# Designing a minibinder against CoA pyrophosphatase

The target was CoA pyrophosphatase from a Rhodospirillaceae bacterium: MKPLVAASVLIPIVDRPKGLTVLFTRRSQKLKNHPGQISFPGGRAEKDDKDVVATALRESQEEIGLRPERVNVLGQLGLCLTGTGFEVTPVVGLIKEPLGLSLSANEVTETFEIPLLLLLDEHRYRTDTAVLPSGEEREFYIFDYPQRYIWGATAQMLVDLRKLLES

The starting design was a 70-residue minibinder: MEEEEERDRISARFELFRRRASEASDREEVRKEAKEFMKFLKKRGEVRSEEYFILALVYMKLLVKKRRRR

Predicted complex (target, then binder):
């Protein structure tokens, strides 16, 4: 079994006038891994990152221009293992307006926000199965939202956040 | 507008909760601070209050969990 690659993402909760939202990115079609997919800002850990929070914030600044000092880190969720060999630590952050985003077009083609309460509604999730390259079947979550296909690791992290509230 | 003032009040009270909880000496103090914030929210009964109730729970659970591991 190959070693998993350490990565970190920021789950950015944004305090908007209309309510709390979560910010998502759409990955550039030019990227090698997961082109065009909806995900949280983030990426691989690098040797100079002092911890998983540093990884998440560094990648967020690089990809969407979100300044680290704008992010109130609330904590981190448990590891999320991807079907593609990543071991992802989700870092939960709270950001107040203004965001001051500046997208790196080579990495992110758009950002958008979904109300937090919708993302925590268990009735908006369904499961499906996929066959991995190994031949193993794996169940995964899909978040039901118009024209936004949110699934796999990203949906799993949202489910993990919801389950944290249930315990 | 009423909504903006209420939003600001809730946000400021959440920040106070976070500061006090982060300075707390043990898990019971963290839970106490969360309960005080939740009492503040209960009096308001708005959608924004529900969302901040959720944030307080998230923060409290993550902070308490971190301290258990020490």

All structures and binding outcomes described here were predicted by computer, not measured in the lab.

## Polar contacts on helices 1 and 3

Round 1 tried R18E/R48Y. The binder's Arg18, on helix 1, lay against the target's Asn72 and Leu74 and hydrogen-bonded to the Val73 backbone. Its Arg48, on helix 3, formed a salt bridge with target Asp15 and hydrogen-bonded to the backbone of Arg16 and Pro17. The predicted effect on binding, judged against the parent (the best design so far), was a large reduction. No reliable bound structure emerged. Losing either arginine's polar contacts could have been responsible.

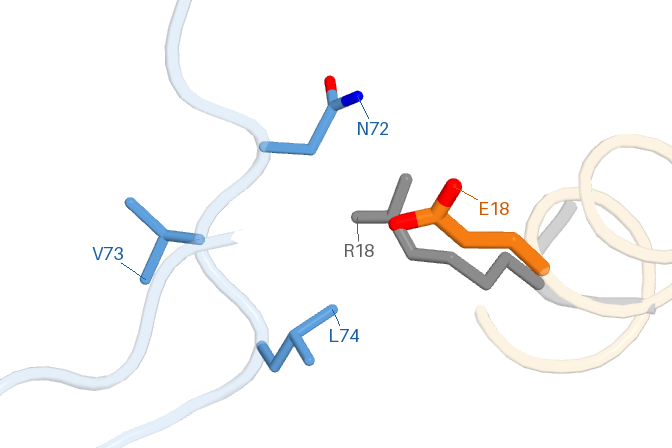
R18E overlaid on the parent's pose near target Asn72, Val73 and Leu74, with the old side chain gray, the new one orange and target residues blue. Each close-up shows one of several predicted models, with close polar atoms joined by dashes; the description keeps to bonds found in a majority of the models.

Round 2 made E51L/I54E on helix 3. Glu51 had rested on the target's Gly19, Leu20 and Leu117, with a hydrogen bond to the Leu20 backbone, while Ile54 touched target Leu120 and Leu165. Judged against the parent, the variant's modelled hold was far looser, and its position was uncertain. A charge at 54 would probably be costly among leucines, although the substitutions were not separated.

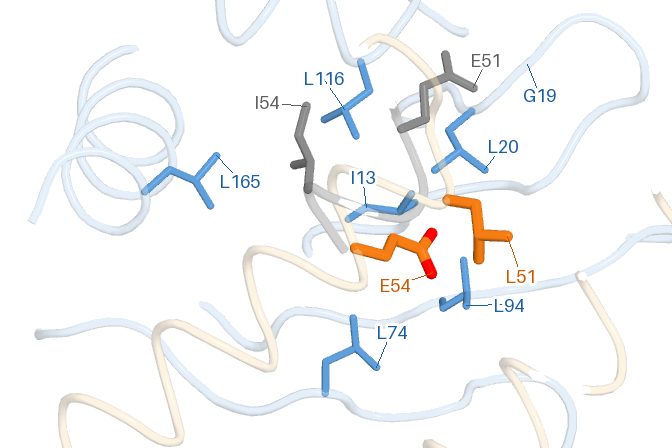
E51L/I54E overlaid on the parent's pose, with target residues including Gly19, Leu20 and Leu165.

Round 3 tested Y52L alone. On helix 3, Tyr52 both leaned on target Asp15 and hydrogen-bonded to it. As far as predicted binding went, Y52L was highly detrimental, leaving no dependable picture of the complex. Leucine has neither the ring nor the hydroxyl, which suggests that tyrosine's reach and its bond to the aspartate mattered.

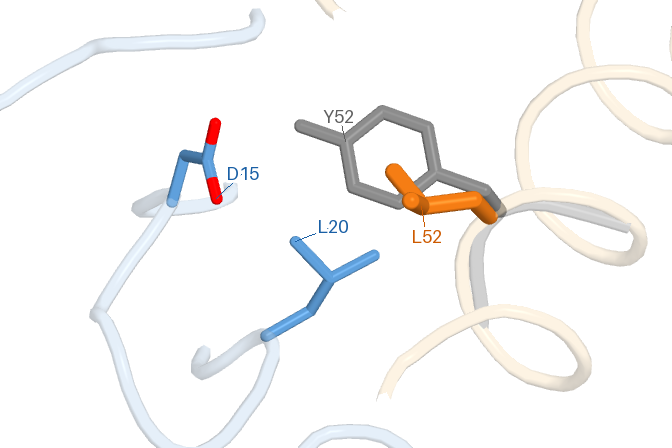
Y52L beside target Asp15 and Leu20.

Round 4 combined S11L/L62V. Ser11 on helix 1 hydrogen-bonded to target Lys96, and Leu62 on helix 3 sat against target Gly75 and Leu164. Relative to the parent, the pair greatly weakened the computed association, and the binder could not be placed with confidence. The lost hydroxyl, the shorter reach of valine, or both may explain this.

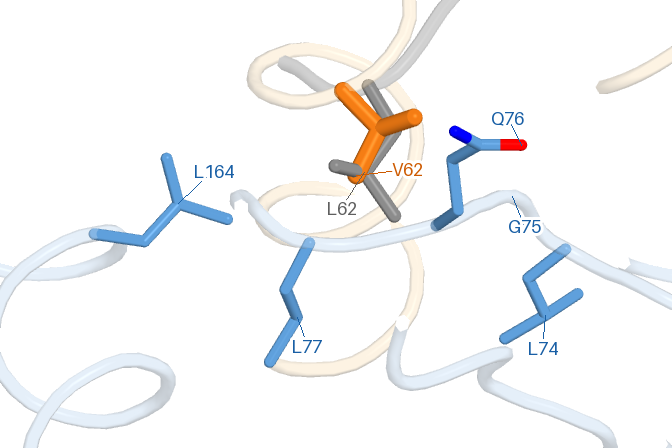
L62V near target Leu74, Gly75 and Leu164.

Round 5 introduced R7V/K61I. Arg7 on helix 1 formed a salt bridge with target Asp15, hydrogen-bonded to its backbone and lay along Arg16 and Pro17. Lys61 on helix 3 touched target Leu164 and hydrogen-bonded to the backbone there and at Ser167. With this pair included, the binder was expected to underperform the parent. Val7 made no lasting contact, and Ile61 kept only the packing against target Leu164. The likely cost was in polar bonds that neither hydrocarbon side chain could make.

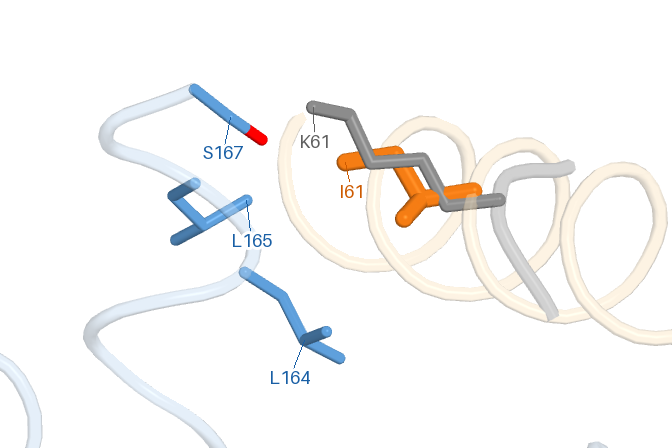
K61I beside target Leu164, Leu165 and Ser167.

Round 6 tried E15A/R48M. The binder's Glu15, on helix 1, only grazed target Asn72, whereas its Arg48 engaged target Asp15, Arg16 and Pro17. Grafting the pair onto the parent sharply loosened its predicted grip, and no trustworthy binding mode remained. Methionine is long but uncharged, so together with round 1 this pointed toward a need for Arg48, though that residue was never changed alone.

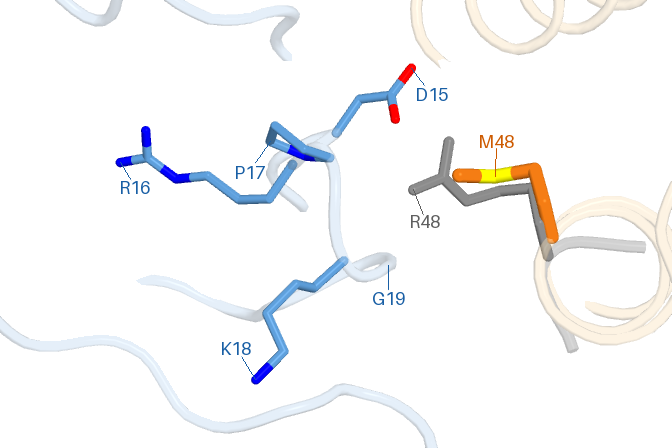
R48M beside the target stretch from Asp15 to Gly19.

## Helix 3, the target's leucines and the nearby rim

Round 7 made I54Y in a parent that was still the starting design, with Ile54 against target Leu120 and Leu165. The computed effect on binding was a reduction. The binder adopted a different pose, in which Tyr54 touched target Leu20. The ring probably did not fit the space that isoleucine had occupied.

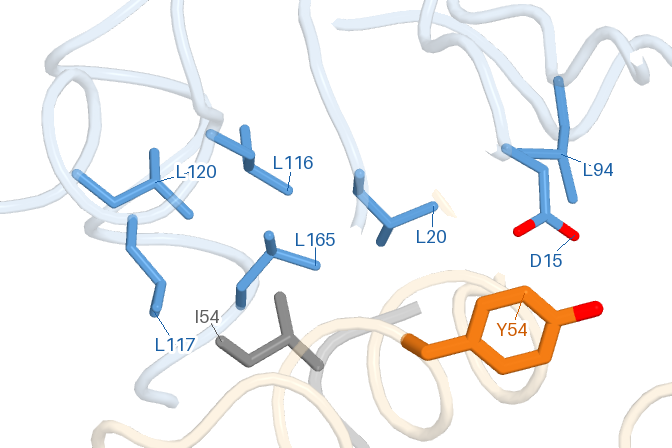
I54Y among target residues including Leu20, Leu120 and Leu165.

Round 8 tested E51F, replacing the glutamate that contacted target Gly19, Leu20 and Leu117. Against the parent, this variant's predicted hold was much looser. Phe51 touched the same residues without the hydrogen bond to the Leu20 backbone. Further along the binder, Ile54 lost target Leu120 and Leu165, and Val58 lost target Leu161. New contacts from binder Glu15 to target Asn72, and from binder Leu62 to target Leu74 and Val92, did not compensate. The bulky ring may have levered the middle of helix 3 off the surface.

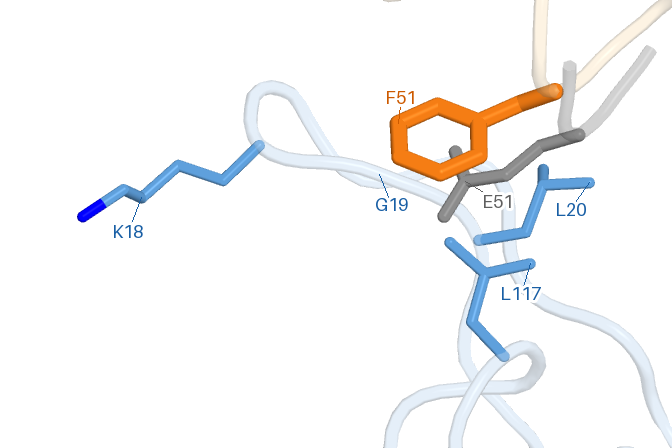
E51F beside target Gly19, Leu20 and Leu117.

Round 9 tried I54V, trimming a carbon from the side chain that met target Leu120 and Leu165. For modelled binding, the substitution was about neutral, and the parent was retained. Val54 only brushed those leucines and target Leu117. Binder Leu55 traded target Ile13 for Leu74, binder Leu62 gained target Leu74 and Val92, and binder Lys61 lost its bond to the target's Leu164 backbone. Valine shares isoleucine's nonpolar character and its branch close to the backbone, which may explain why small adjustments absorbed the change.

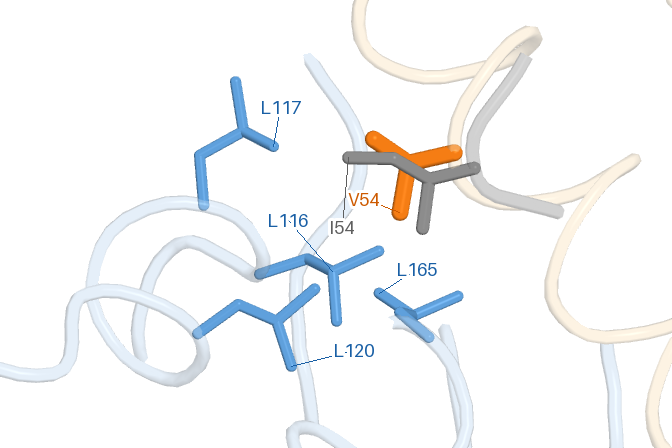
I54V near target Leu116, Leu117, Leu120 and Leu165.

Round 10 paired R7A/E51L, changing the arginine that engaged target Asp15 through Pro17 and the glutamate bonded to the target's Leu20 backbone. Relative to the parent, the pair was predicted to weaken the association severely. No bound arrangement was convincing enough to inspect. Alanine could not replace arginine's polar contacts, a plausible cost given round 5, but the share due to Leu51 was unknown.

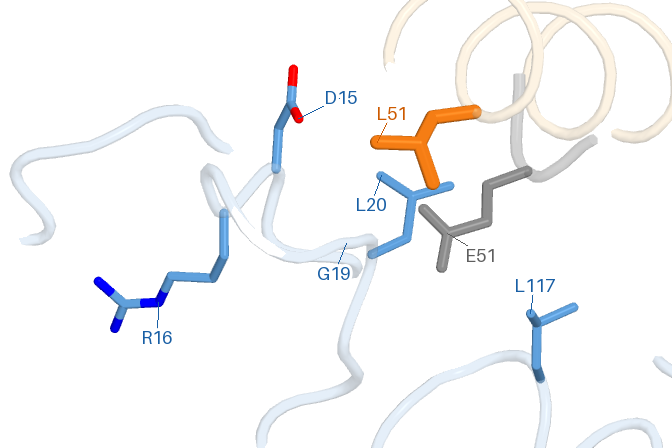
E51L with target residues including Gly19, Leu20 and Leu117.

Round 11 made R18K on helix 1, where arginine touched target Asn72 and Leu74 and bonded to the Val73 backbone. The variant's computed hold was neither appreciably firmer nor looser than the parent's, and it was not carried forward. The lysine preserved those contacts and added a hydrogen bond to target Asn72, as did binder Glu15, while binder Leu62 reached target Val92. Another long hydrogen-bond donor apparently served about as well.

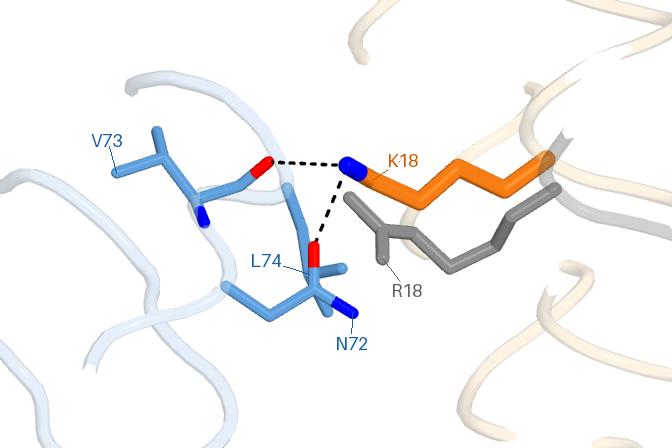
R18K beside target Asn72, Val73 and Leu74.

Round 12 combined E51M/K61T. Both original helix 3 residues hydrogen-bonded to the target's backbone, Glu51 at Leu20 and Lys61 at Leu164 and Ser167. As long as it carried this pair, the binder was expected to fall far short of the parent. Its placement was unresolved. Threonine was probably too short to reproduce lysine's contacts, although methionine may also have contributed.

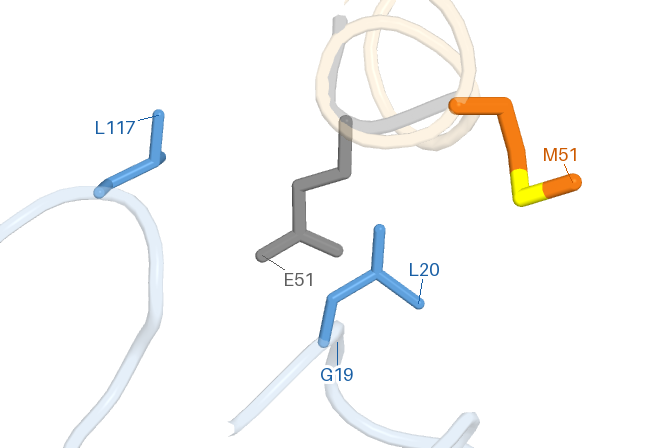
E51M beside target Gly19, Leu20 and Leu117.

## The loop before helix 3 and the target's C-terminal end

Round 13 tested E46S, at a binder loop position that had no persistent contact with the target. The predicted effect on binding, judged against the parent, was an improvement. Ser46 made no persistent contact either, so the contacts did not explain the gain. A change in the loop's shape or charge is one possibility. The E46S variant became the parent.

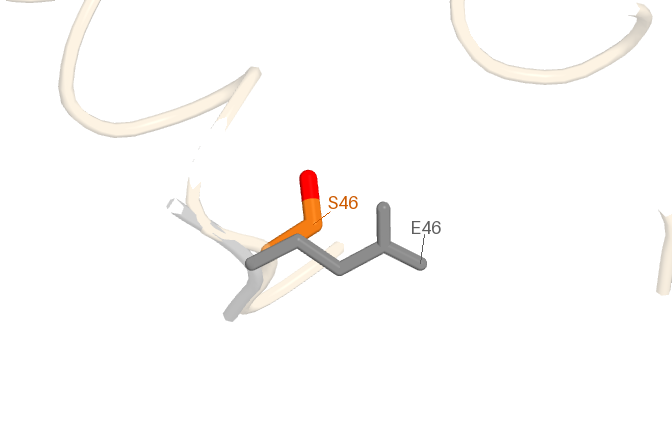
E46S, with no target residue close enough to be drawn.

Round 14 introduced L57F/K61I on helix 3. Leu57 had touched target Leu165, and Lys61 bonded to the target backbone at Leu164 and Ser167. Compared with the new parent, the variant's modelled hold was looser. Phe57 still met target Leu165 and Ile61 met target Leu164, but the backbone bonds were gone. Binder Val58 also lost target Leu165, although binder Arg7 gained a salt bridge to target Glu97. As in round 5, removing the lysine may have hurt, or the ring may have crowded its neighbour.

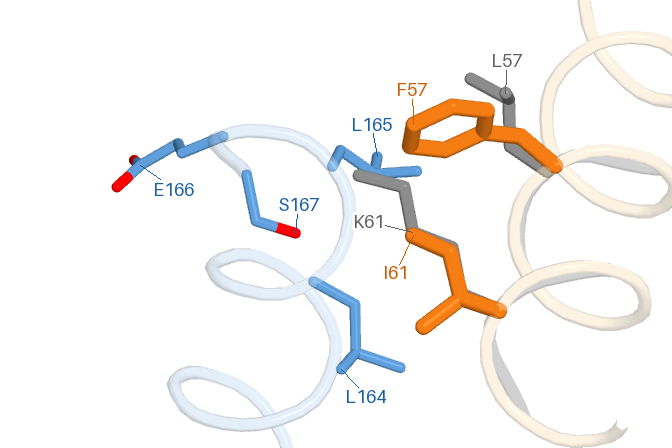
L57F/K61I beside the target stretch from Leu164 to Ser167.

## The shared face of helices 1 and 3

Round 15 tried R18Q/E51L. In the parent, Arg18 touched target Leu74 and bonded to the Val73 backbone, while Glu51 lay on target Gly19, Leu20 and Leu117 and bonded to the Leu20 backbone. As far as predicted binding went, the pair was beneficial, and both substitutions joined E46S in the parent.

Gln18 hydrogen-bonded to target Asn72, and Leu51 kept the glutamate's packing without its hydrogen bond. Other helix 1 contacts rearranged. Binder Arg7 exchanged its polar bonds to target Asp15 for packing there and a salt bridge with Glu97. Target Lys96 lost its bond to binder Ser11 and paired with binder Glu15.

Leucine plausibly suited a largely nonpolar patch without the bulk of phenylalanine, but neither substitution could be credited alone. E51L had also been present in rounds 2 and 10, so those losses may have come from its partners or from the absence of Ser46.

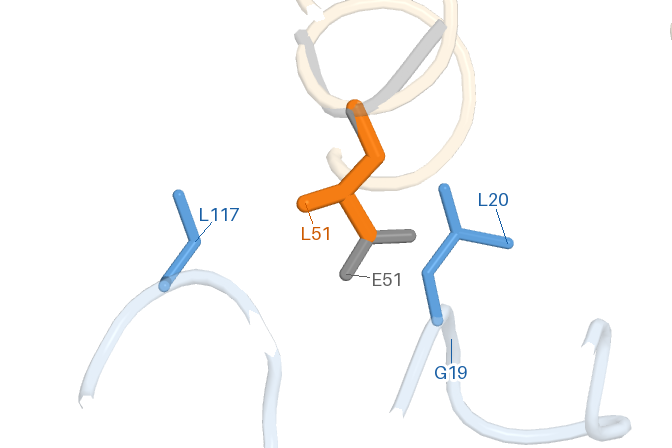
E51L beside target Gly19, Leu20 and Leu117.

Round 16 made E15P/V58A. The binder's Glu15 now formed the salt bridge with target Lys96, and Val58 on helix 3 nestled against target Leu161 and Leu165. Relative to the parent, the pair greatly weakened the modelled association. Pro15 had no stable contact, Ala58 touched target Leu164 instead, and binder Leu62 lost target Val92. Proline tends to disrupt helices and alanine fills less space than valine, so either could have been costly.

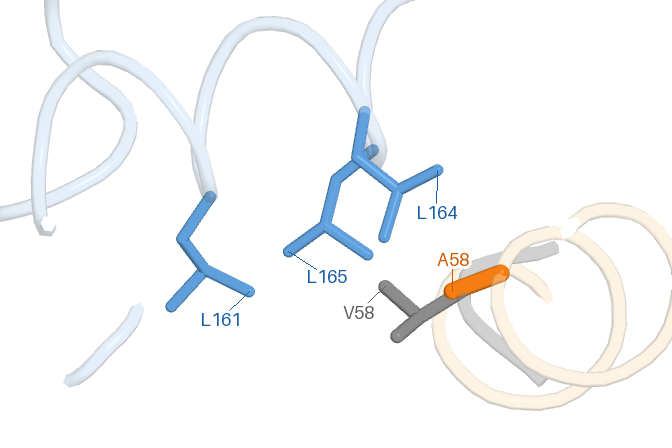
V58A near target Leu161, Leu164 and Leu165.

Round 17 combined F14R/I54L. Phe14 on helix 1 covered target Leu74 and Leu94, while Ile54 on helix 3 met target Leu120 and Leu165. With these substitutions, the binder was expected to trail the parent by a wide margin, and no credible complex was found. Placing a charge against leucines was a likely penalty, though leucine's different branching at 54 might also have mattered.

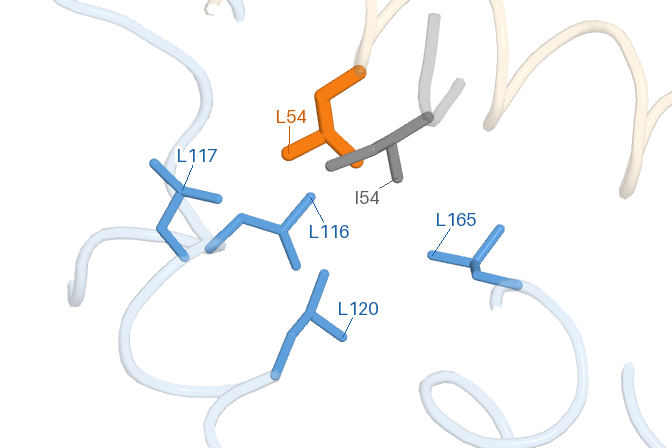
I54L near target Leu116, Leu117, Leu120 and Leu165.

Round 18 tested S11R/V58I. By now the binder's Ser11 only skimmed target Asp15 and Lys96, and its Val58 remained against target Leu161 and Leu165. Grafting the pair onto the parent improved its predicted grip, and both substitutions were kept.

Arg11 lay against target Asp15 and Lys96 and formed a salt bridge with the aspartate, while Ile58 retained valine's partners. Binder Arg7 regained its bond to the target's Asp15 backbone, and binder Leu57 picked up target Leu165. In exchange, binder Glu15 lost its salt bridge and binder Ile54 lost target Leu120. A longer, positive side chain near the aspartate and fuller packing between the leucines could both have helped, but their contributions were not isolated.

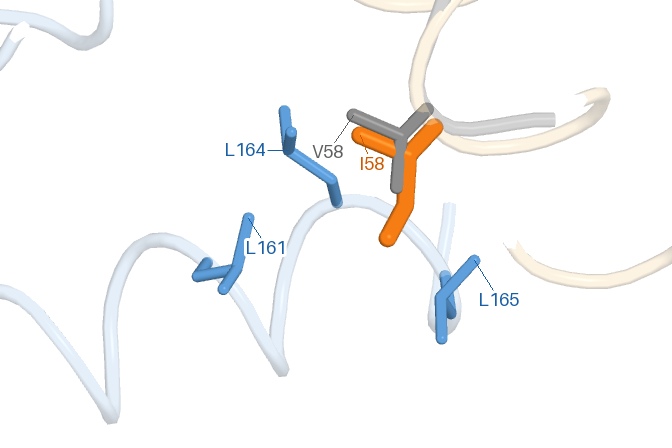
V58I near target Leu161, Leu164 and Leu165.

Round 19 tried I54Q, where the parent's isoleucine rested on target Leu165. The computed effect on binding was a large reduction, with no reliable bound pose. A polar amide was probably a poor match for surroundings rich in leucine, whose side chains offer no hydrogen-bond partners.

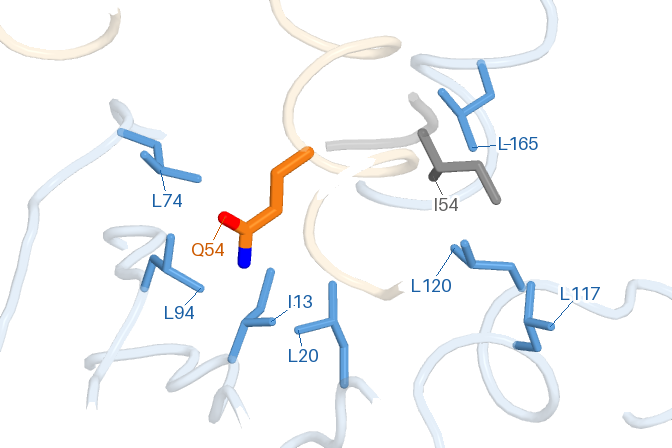
I54Q overlaid on the parent's pose, with target residues including Leu117, Leu120 and Leu165.

## The interface as a whole

The best design came from round 18 and carried S11R/R18Q/E46S/E51L/V58I. It was predicted to bind far better than the starting design, with a confidently modelled interface.

Its sequence was: MEEEEERDRIRARFELFQRRASEASDREEVRKEAKEFMKFLKKRGSVRSELYFILALIYMKLLVKKRRRR

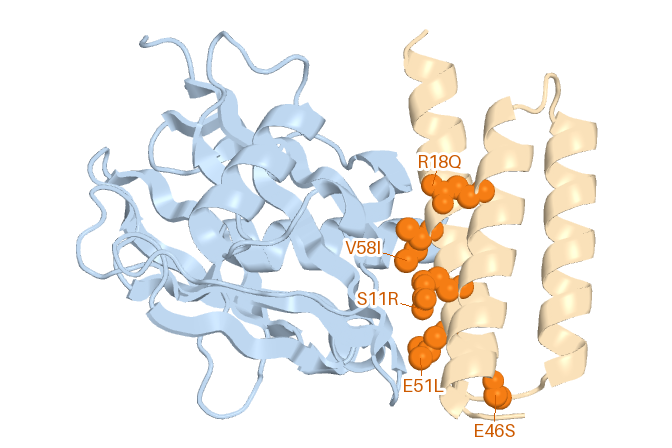
The final complex, with the target pale blue, the binder pale orange and the side chains that differ from the start shown as orange spheres.

The predictions favor a binder that surrounds the target's Asp15 with positive charges and hydrogen-bond donors. Binder Arg11 and Arg48 supplied salt bridges, Tyr52 supplied a hydrogen bond, and Arg7 held the aspartate's backbone while reaching target Glu97. Of these, only Tyr52 was tested alone. At binder position 18, a donor able to reach target Asn72 or the Val73 backbone appeared suitable, whether arginine, lysine or glutamine.

Across the target's leucines, the predictions favor nonpolar side chains of well-matched size. Binder Phe14, Leu55, Tyr59 and Leu62 gathered around target Leu74, and binder Leu51 covered target Leu20 and Leu117. Binder Ile54, Leu57 and Ile58 met target Leu165, with binder Lys61 alongside on target Leu164. Position 54 gave the clearest preference, for a compact, branched residue such as isoleucine or valine. Away from the contacts, serine was preferred to glutamate at binder position 46.

The predictions argue against aromatic rings at binder positions 51 and 54, a polar side chain at 54, and leucine in place of Tyr52. On the weaker evidence of paired substitutions, they also discourage removing the binder's Arg7, Arg48 or Lys61, putting a charge at 14 or a proline at 15, and shrinking the side chains at 58 or 62.